# Substitutions in a nanobody designed against an ABM domain-containing protein

The target is an ABM domain-containing protein from the Terrabacteria group, and the sequence used may represent just one domain. The site combines a helical surface with neighbouring strands and a loop. The binder is a nanobody (VHH) of 112 residues.

Target sequence: MKFIQVMEFKSTIEEAQKGLEEYIEVAGSKTTARVVTICVDRDDPETIIQIIEFDSYESAMQNNELDETQESSSEHEENVGSVTFRNLDVAGVYEL

Starting nanobody: EVQLVESGGGLVQAGGSLRLSCVASGIDVGETWIAWYRQPPGNERDWVATIEGDRIHYADSVKGRFTVSRDNAKNTLYLQMNSLEPEDTATYYCWDQRYRIWGQGTLVTVSS

Predicted starting complex, target first:
């Protein structure tokens, strides 16, 4: 079952994108994340939403095992503090 | 300040059992996503199990042998490990998703 993790945190979109791009460069093909969509709230430009797609819940947990993920996670926490997570099982995908 | 403190590790013979504890402070174990990971000697960390709310997930390698439970009154997460194998030898860590904090770890050695 596909799995989606949603991260919500306070930052600027520029800082958030820089952090994500650095992670992608360092992790490369090791990451089990398939797609990351990064958004800023239209009504609150300091609210960043990252939507991360994985092939499964286990795949997401394996991504957390990576040294590159742990290093990026530590730097992110130091910079922005706590993150609100939503951990979602994908019930279906519909193309319209 | 958020802290996670693991305990209960030790030496056990293959086929034996051991219960680990993870005591949390500064965070409520019932309101966060907490996981057990383990790091075998000289290897990378492996995910073991996660609890979020009333949902518990296990890695395939431990399903049927390990059980996670939670005592909200003691703010403590447990890992009951049964039918231990030498491959289960590792330092076991708690991890909290919200603050992405690791505990110090507790060593489990399973002898054949």
């Amino acid at each position: 079952m596909k799995f989606i993790q949603v991260m919500e945190f306070k930052s600027t979109i520029e800082e958030a994108q820089k952090g994500l791009e650095e992670y992608i460069e360092v992790a490369g093909s090791k990451t089990t994340a398939r797609v990351v969509t990064i958004c800023v709230d239209r009504d609150d430009p300091e609210t960043i939403i990252q939507i991360i797609e994985f092939d499964s819940y286990e795949s997401a947990m394996q991504n957390n095992e990576l040294d590159e993920t742990q290093e990026s996670s530590s730097e992110h926490e130091e910079n922005v503090g706590s993150v609100t997570f939503r951990n979602l099982d994908v019930a279906g995908v519909y193309e319209l | 300040e958020v802290q996670l403190v693991e305990s209960g590790g030790g030496l056990v013979q293959a086929g034996g059992s051991l219960r680990l504890s993870c005591v949390a402070s500064g965070i409520d174990v019932g309101e966060t996503w907490i996981a057990w990971y383990r790091q075998p000697p000289g290897n990378e960390r492996d995910w073991v199990a996660t609890i979020e709310g009333d949902r518990i997930h296990y890695a395939d390698s431990v399903k049927g042998r390990f059980t996670v439970s939670r005592d909200n009154a003691k703010n403590t997460l447990y890992l009951q490990m049964n039918s231990l194998e030498p491959e289960d030898t590792a330092t076991y860590y708690c991890w909290d998703q919200r603050y992405r904090i690791w505990g110090q770890g507790t060593l489990v050695t399973v002898s054949s």

Residues are numbered sequentially along each chain, without an antibody numbering scheme. In the starting complex, the nanobody's CDR1, CDR2 and framework meet the helical stretch bearing target Tyr57, Met61, Asn64 and Glu65. CDR3 extends from target Ser73, His76 and Glu77, past the loop at Ser82 and Val83, to strand residues Phe85 and Asn87.

All structures are computed, and every statement about binding is a prediction from a modelled interface, not a measurement. Each step modifies the current lead, the best design so far, and is compared with it.

## Step 1: Val29 to Ile and Glu52 to Gln

Probably, changing Val29 to Ile and Glu52 to Gln leaves the nanobody binding less tightly. Val29 in CDR1 makes no lasting contact, whereas Glu52 in CDR2 hydrogen bonds to target Asn87. Glutamine keeps the shape of glutamate but removes its charge, which may weaken that bond. The variant cannot be placed reliably on the target, and neither substitution is isolated. The starting design remains the lead.

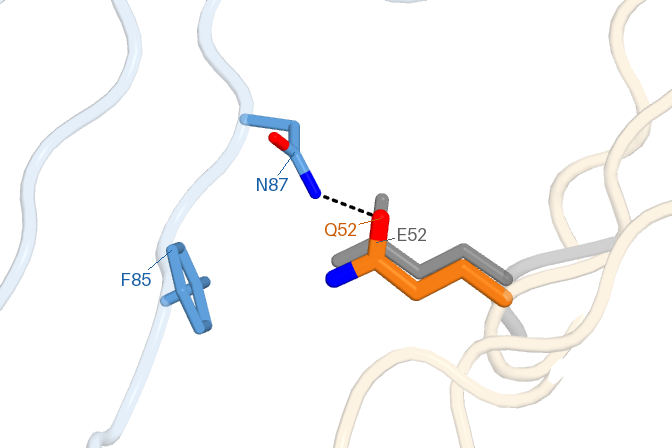
Glu52 to Gln near target Phe85 and Asn87, with the old side chain gray, the new one orange and target residues blue. Throughout, dashed lines are the polar contacts of just the one model drawn; the discussion ignores those that don't recur across predictions.

## Step 2: Trp95 to Ile

If Trp95 is changed to Ile, binding is likely to be poorer. This CDR3 tryptophan rests against target Asn64. Isoleucine is also hydrophobic, but probably cannot cover the same surface as the broad indole ring. No dependable complex emerges, and Trp95 stays.

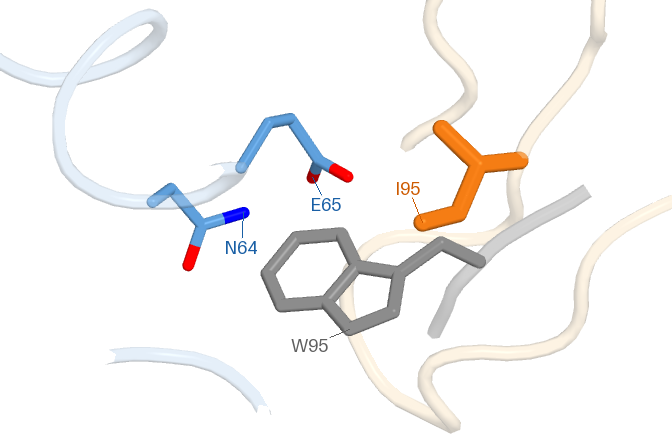
Trp95 to Ile, with target Asn64 and Glu65.

## Step 3: His57 to Ala

With His57 changed to Ala, the predicted complex appears less stable than that of the current lead. Nanobody His57, in CDR2, lies against the target's Tyr57, which happens to share its number. A methyl group is probably too small to replace the ring in this contact. The variant's position is uncertain, and histidine is retained.

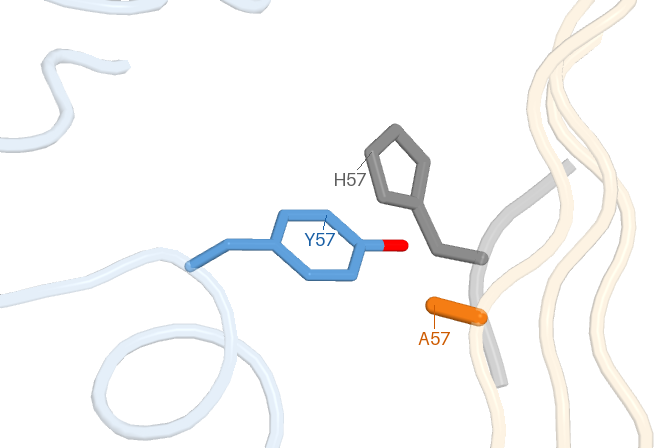
Nanobody His57 to Ala, beside target Tyr57.

## Step 4: Thr50 to His and Glu52 to Ala

The model's output for Thr50 to His with Glu52 to Ala is impaired binding. In CDR2, Thr50 both touches and hydrogen bonds to target Tyr57, while Glu52 bonds to target Asn87. Histidine may crowd the tyrosine, and alanine has no side-chain hydrogen bonding partner to offer. Either could account for the poorly defined complex, and the pair is dropped.

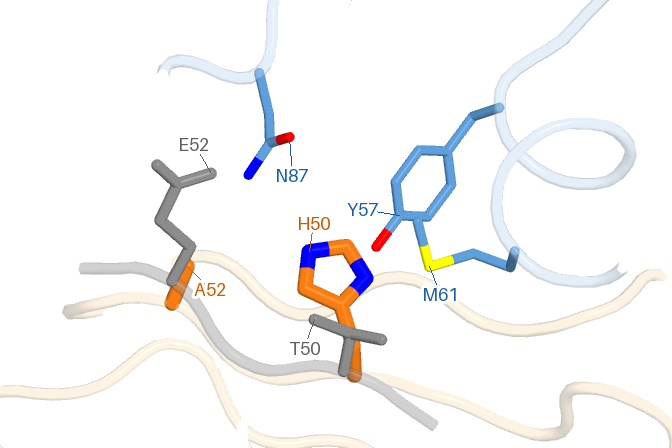
Thr50 to His and Glu52 to Ala, with target Tyr57, Met61 and Asn87.

## Step 5: Gln97 to Arg and Tyr99 to Lys

Changing Gln97 to Arg and Tyr99 to Lys probably loosens binding. Gln97 lies against target Phe85 and hydrogen bonds to Asn87, while nanobody Tyr99 contacts target Ser82. Long, positively charged side chains may fit this surface less well than an amide and an aromatic ring. The model settles on no clear arrangement, and the two CDR3 effects cannot be separated. The lead is unchanged.

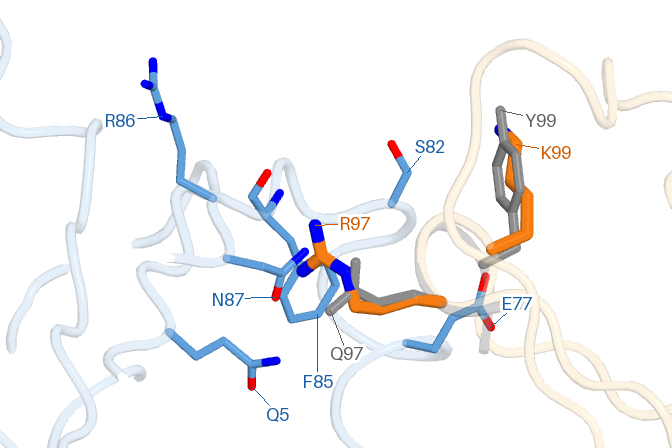
Gln97 to Arg and Tyr99 to Lys, overlaid on the earlier design's pose, near target Glu77, Ser82, Phe85 and Asn87.

## Step 6: Arg98 to Trp and Arg100 to Tyr

If Arg98 becomes Trp and Arg100 becomes Tyr, poorer binding is likely. The backbone of Arg98 hydrogen bonds to that of target Val83. Arg100 bonds to target Ser73 and His76 and lies along His76 and Glu77. Rigid aromatic groups remove two positive charges from CDR3 and may disturb its fit, although the variant's placement is too uncertain to show how. Neither substitution is kept.

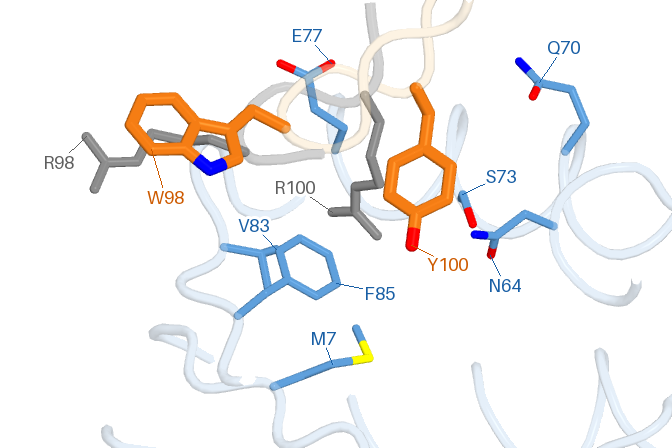
Arg98 to Trp and Arg100 to Tyr, near target Ser73, Glu77, Val83 and Phe85.

## Step 7: Ile34 to Met

Carrying Ile34 to Met, the modelled complex appears more stable than that of the current lead. This CDR1 position makes no persistent contact with the target before or after, so contacts do not explain the gain. The flexible, unbranched methionine may alter the nanobody's internal packing. The variant becomes the current lead.

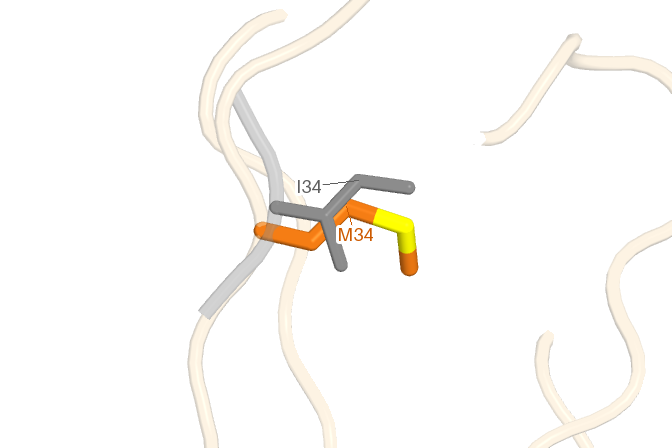
Ile34 to Met, with no target residue close enough to be drawn.

## Step 8: Glu52 to Leu

The prediction for Glu52 to Leu is severely impaired binding. In the current lead, Glu52 no longer holds its bond to target Asn87 or any other regular contact, yet the leucine variant has no well-defined place on the target. Contacts alone do not account for this, though the position may need a polar or acidic group. Glutamate stays.

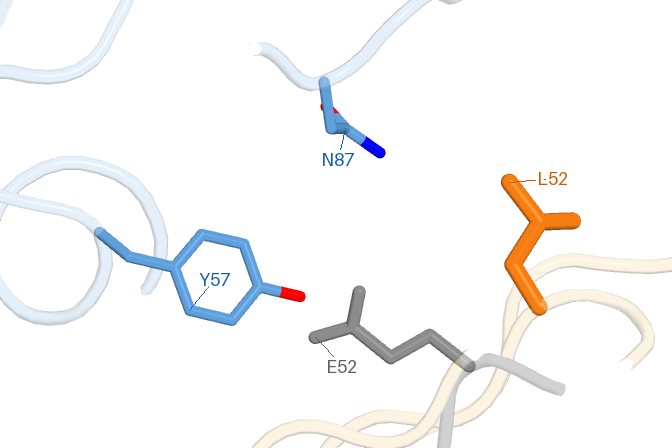
Glu52 to Leu, with target Tyr57 and Asn87.

## Step 9: Arg98 to Tyr and Arg100 to Ile

Probably, Arg98 to Tyr with Arg100 to Ile leaves the nanobody binding far less tightly. Arg98 now touches target Ser82 as well as pairing with the Val83 backbone. Arg100 stretches across target Ser73, His76, Val83 and Phe85, hydrogen bonding to His76. Isoleucine lacks that reach and polarity, but the tyrosine may also contribute. No reliable complex is obtained, and both arginines remain.

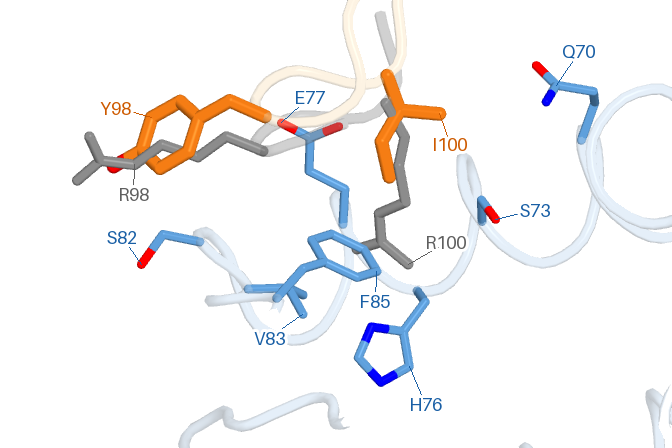
Arg98 to Tyr and Arg100 to Ile, near target Ser73, His76, Ser82, Val83 and Phe85.

## Step 10: His57 to Trp

If His57 is replaced by Trp, binding is likely to be much poorer. The histidine's contact with target Tyr57 gives way to an unresolved binding arrangement. Together with the alanine result, this suggests that a modest ring suits the position, with a methyl group too small and an indole too bulky. His57 is kept.

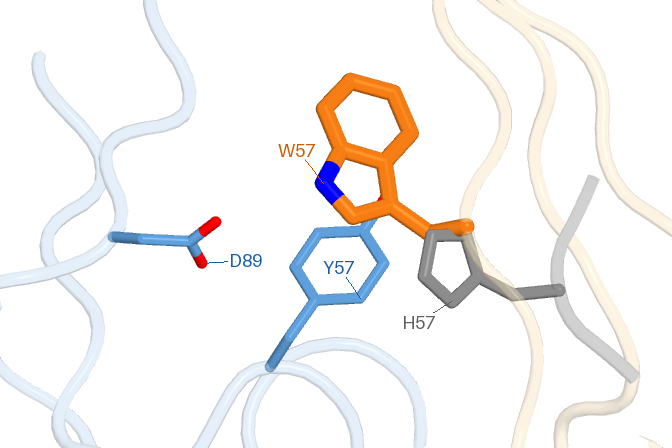
Nanobody His57 to Trp, with target Tyr57 and Asp89.

## Step 11: Arg100 to His

With Arg100 changed to His, the computed complex appears less stable than the current lead's. This substitution isolates position 100. Histidine can hydrogen bond, but it is shorter and mostly uncharged, so it probably cannot span the surface from target Ser73 and His76 to Val83 and Phe85. The variant docks ambiguously and is set aside.

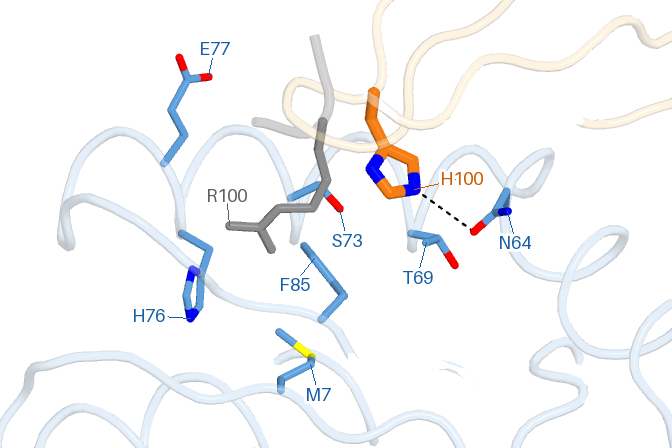
Arg100 to His, near target Ser73, His76, Glu77 and Phe85.

## Step 12: Glu52 to Phe

For Glu52 to Phe, the model gives strongly impaired binding. Again the glutamate has no regular contact to lose, and its replacement yields no trustworthy complex. Every variant that removes this carboxylate has fared worse, which suggests that the acid matters, although only leucine and phenylalanine are tested alone. Glu52 remains.

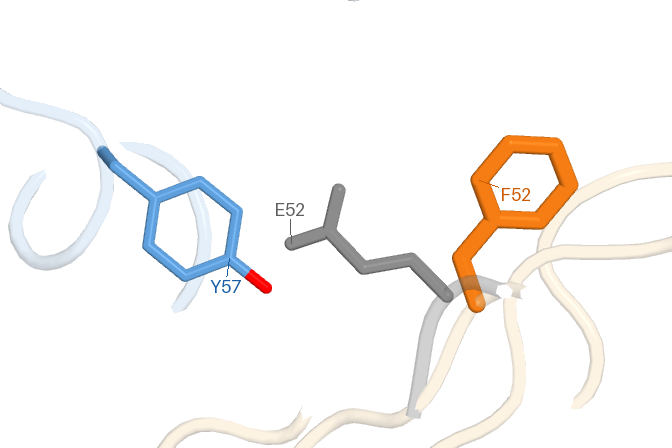
Glu52 to Phe, overlaid on the earlier design's pose, beside target Tyr57.

## Step 13: Ile56 to Thr and Arg98 to Gln

Changing Ile56 to Thr and Arg98 to Gln probably tightens binding. Position 56 in CDR2 does not engage the target with either residue. Gln98 preserves both the contact with target Ser82 and the backbone bond to Val83, an interaction that needs no charged side chain. The unchanged contacts do not explain the gain, and neither substitution can be credited alone. Both enter the current lead.

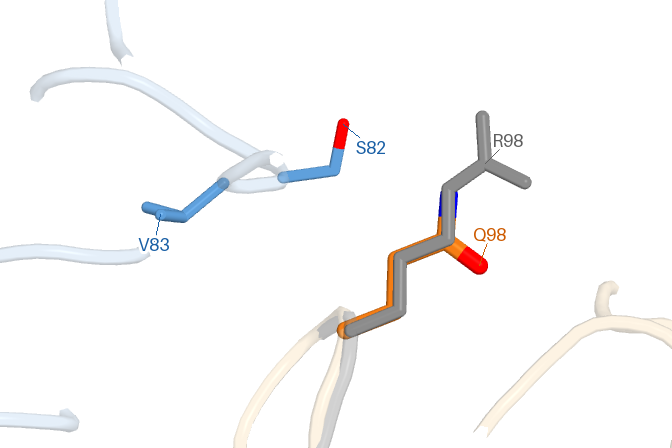
Arg98 to Gln, with target Ser82 and Val83.

## Step 14: Trp33 to Leu

If Trp33 is changed to Leu, binding is likely to be far better. In the current lead, this CDR1 tryptophan lies against target Tyr57 and Asn87. Leucine instead meets target Met61, a good match between nonpolar side chains. Meanwhile, nanobody Thr50 gains contact with target Tyr57, and Glu52 recovers its hydrogen bond to target Asn87. Removing the bulky indole plausibly lets CDR2 settle closer. Leu33 is carried forward.

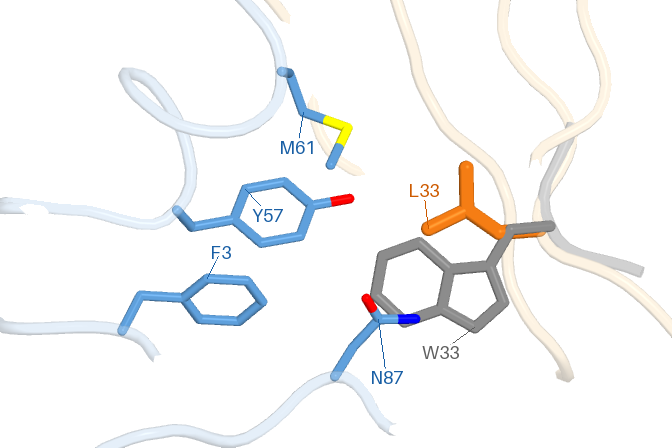
Trp33 to Leu, with target Phe3, Tyr57, Met61 and Asn87.

## Step 15: Gln97 to Tyr and Arg100 to Ala

Carrying Gln97 to Tyr and Arg100 to Ala, the predicted complex appears far less stable than the current lead's. Tyrosine replaces the amide that meets target Phe85 and Asn87. Alanine strips away the arginine's extended contact surface and its hydrogen bonds, which now reach the target Gly81 backbone as well as His76. Either loss may underlie the lack of a clear binding mode. The pair is discarded.

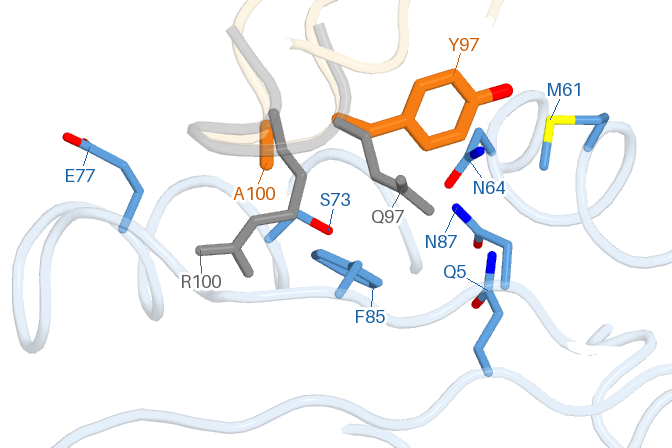
Gln97 to Tyr and Arg100 to Ala, overlaid on the earlier design's pose, near target Ser73, Glu77, Phe85 and Asn87.

## Step 16: Gln97 to Met

The model's output for Gln97 to Met is greatly impaired binding. Methionine preserves the contact with target Phe85 but loses the hydrogen bond to Asn87. Nearby, nanobody Gln98 loses target Ser82 and its backbone pairing with Val83, and nanobody Tyr99 parts from target Glu77. The amide therefore seems to anchor this stretch of CDR3, which a nonpolar side chain of similar length fails to do. Gln97 stays.

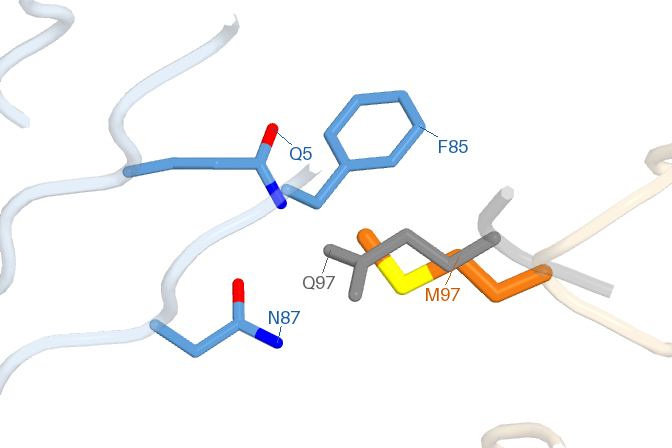
Gln97 to Met, with target Gln5, Phe85 and Asn87.

## The resulting design

The best design comes from step 14 and combines Trp33 to Leu, Ile34 to Met, Ile56 to Thr and Arg98 to Gln. Its interface is modelled with confidence, and it is predicted to bind far better than the starting nanobody.

Final nanobody: EVQLVESGGGLVQAGGSLRLSCVASGIDVGETLMAWYRQPPGNERDWVATIEGDRTHYADSVKGRFTVSRDNAKNTLYLQMNSLEPEDTATYYCWDQQYRIWGQGTLVTVSS

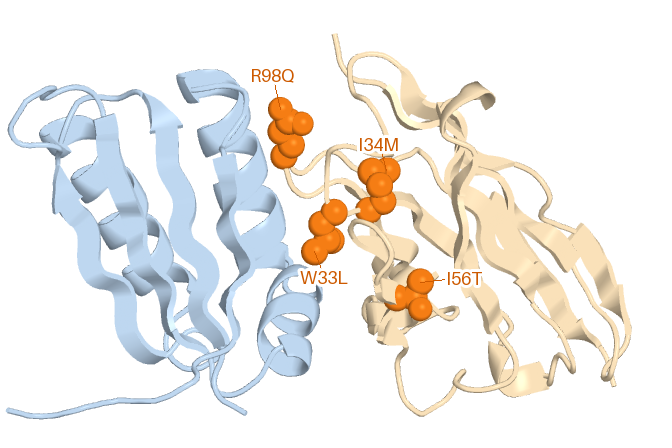
The final complex, with the target pale blue, the nanobody pale orange and side chains that differ from the start as orange spheres.

## What the target asks of a binder

In CDR3, the predictions favor glutamine at 97, which meets target Phe85 and bonds to Asn87, and a long, charged arginine at 100, which reaches target His76 and the Gly81 backbone. Position 98 pairs with target Val83 through its backbone and accepts glutamine. Aromatic residues there fare worse, but are tested only alongside the loss of Arg100.

On the helical side, the predictions favor leucine over tryptophan at 33, facing target Met61. They also support keeping Thr50 and His57 against target Tyr57, Trp95 against target Asn64, and Glu52 within reach of target Asn87. Met34, and Thr56 in combination with Gln98, are favored without touching the target. Framework residues Tyr37, Arg45, Trp47 and Trp102 complete the interface but are untested, as is Asp46, which lies near the like charge of target Glu65.

The changes to avoid, according to these predictions, are hydrophobic side chains at 52 or 97, a much smaller or larger residue at 57, a small aliphatic residue at 95, and any shortening of Arg100.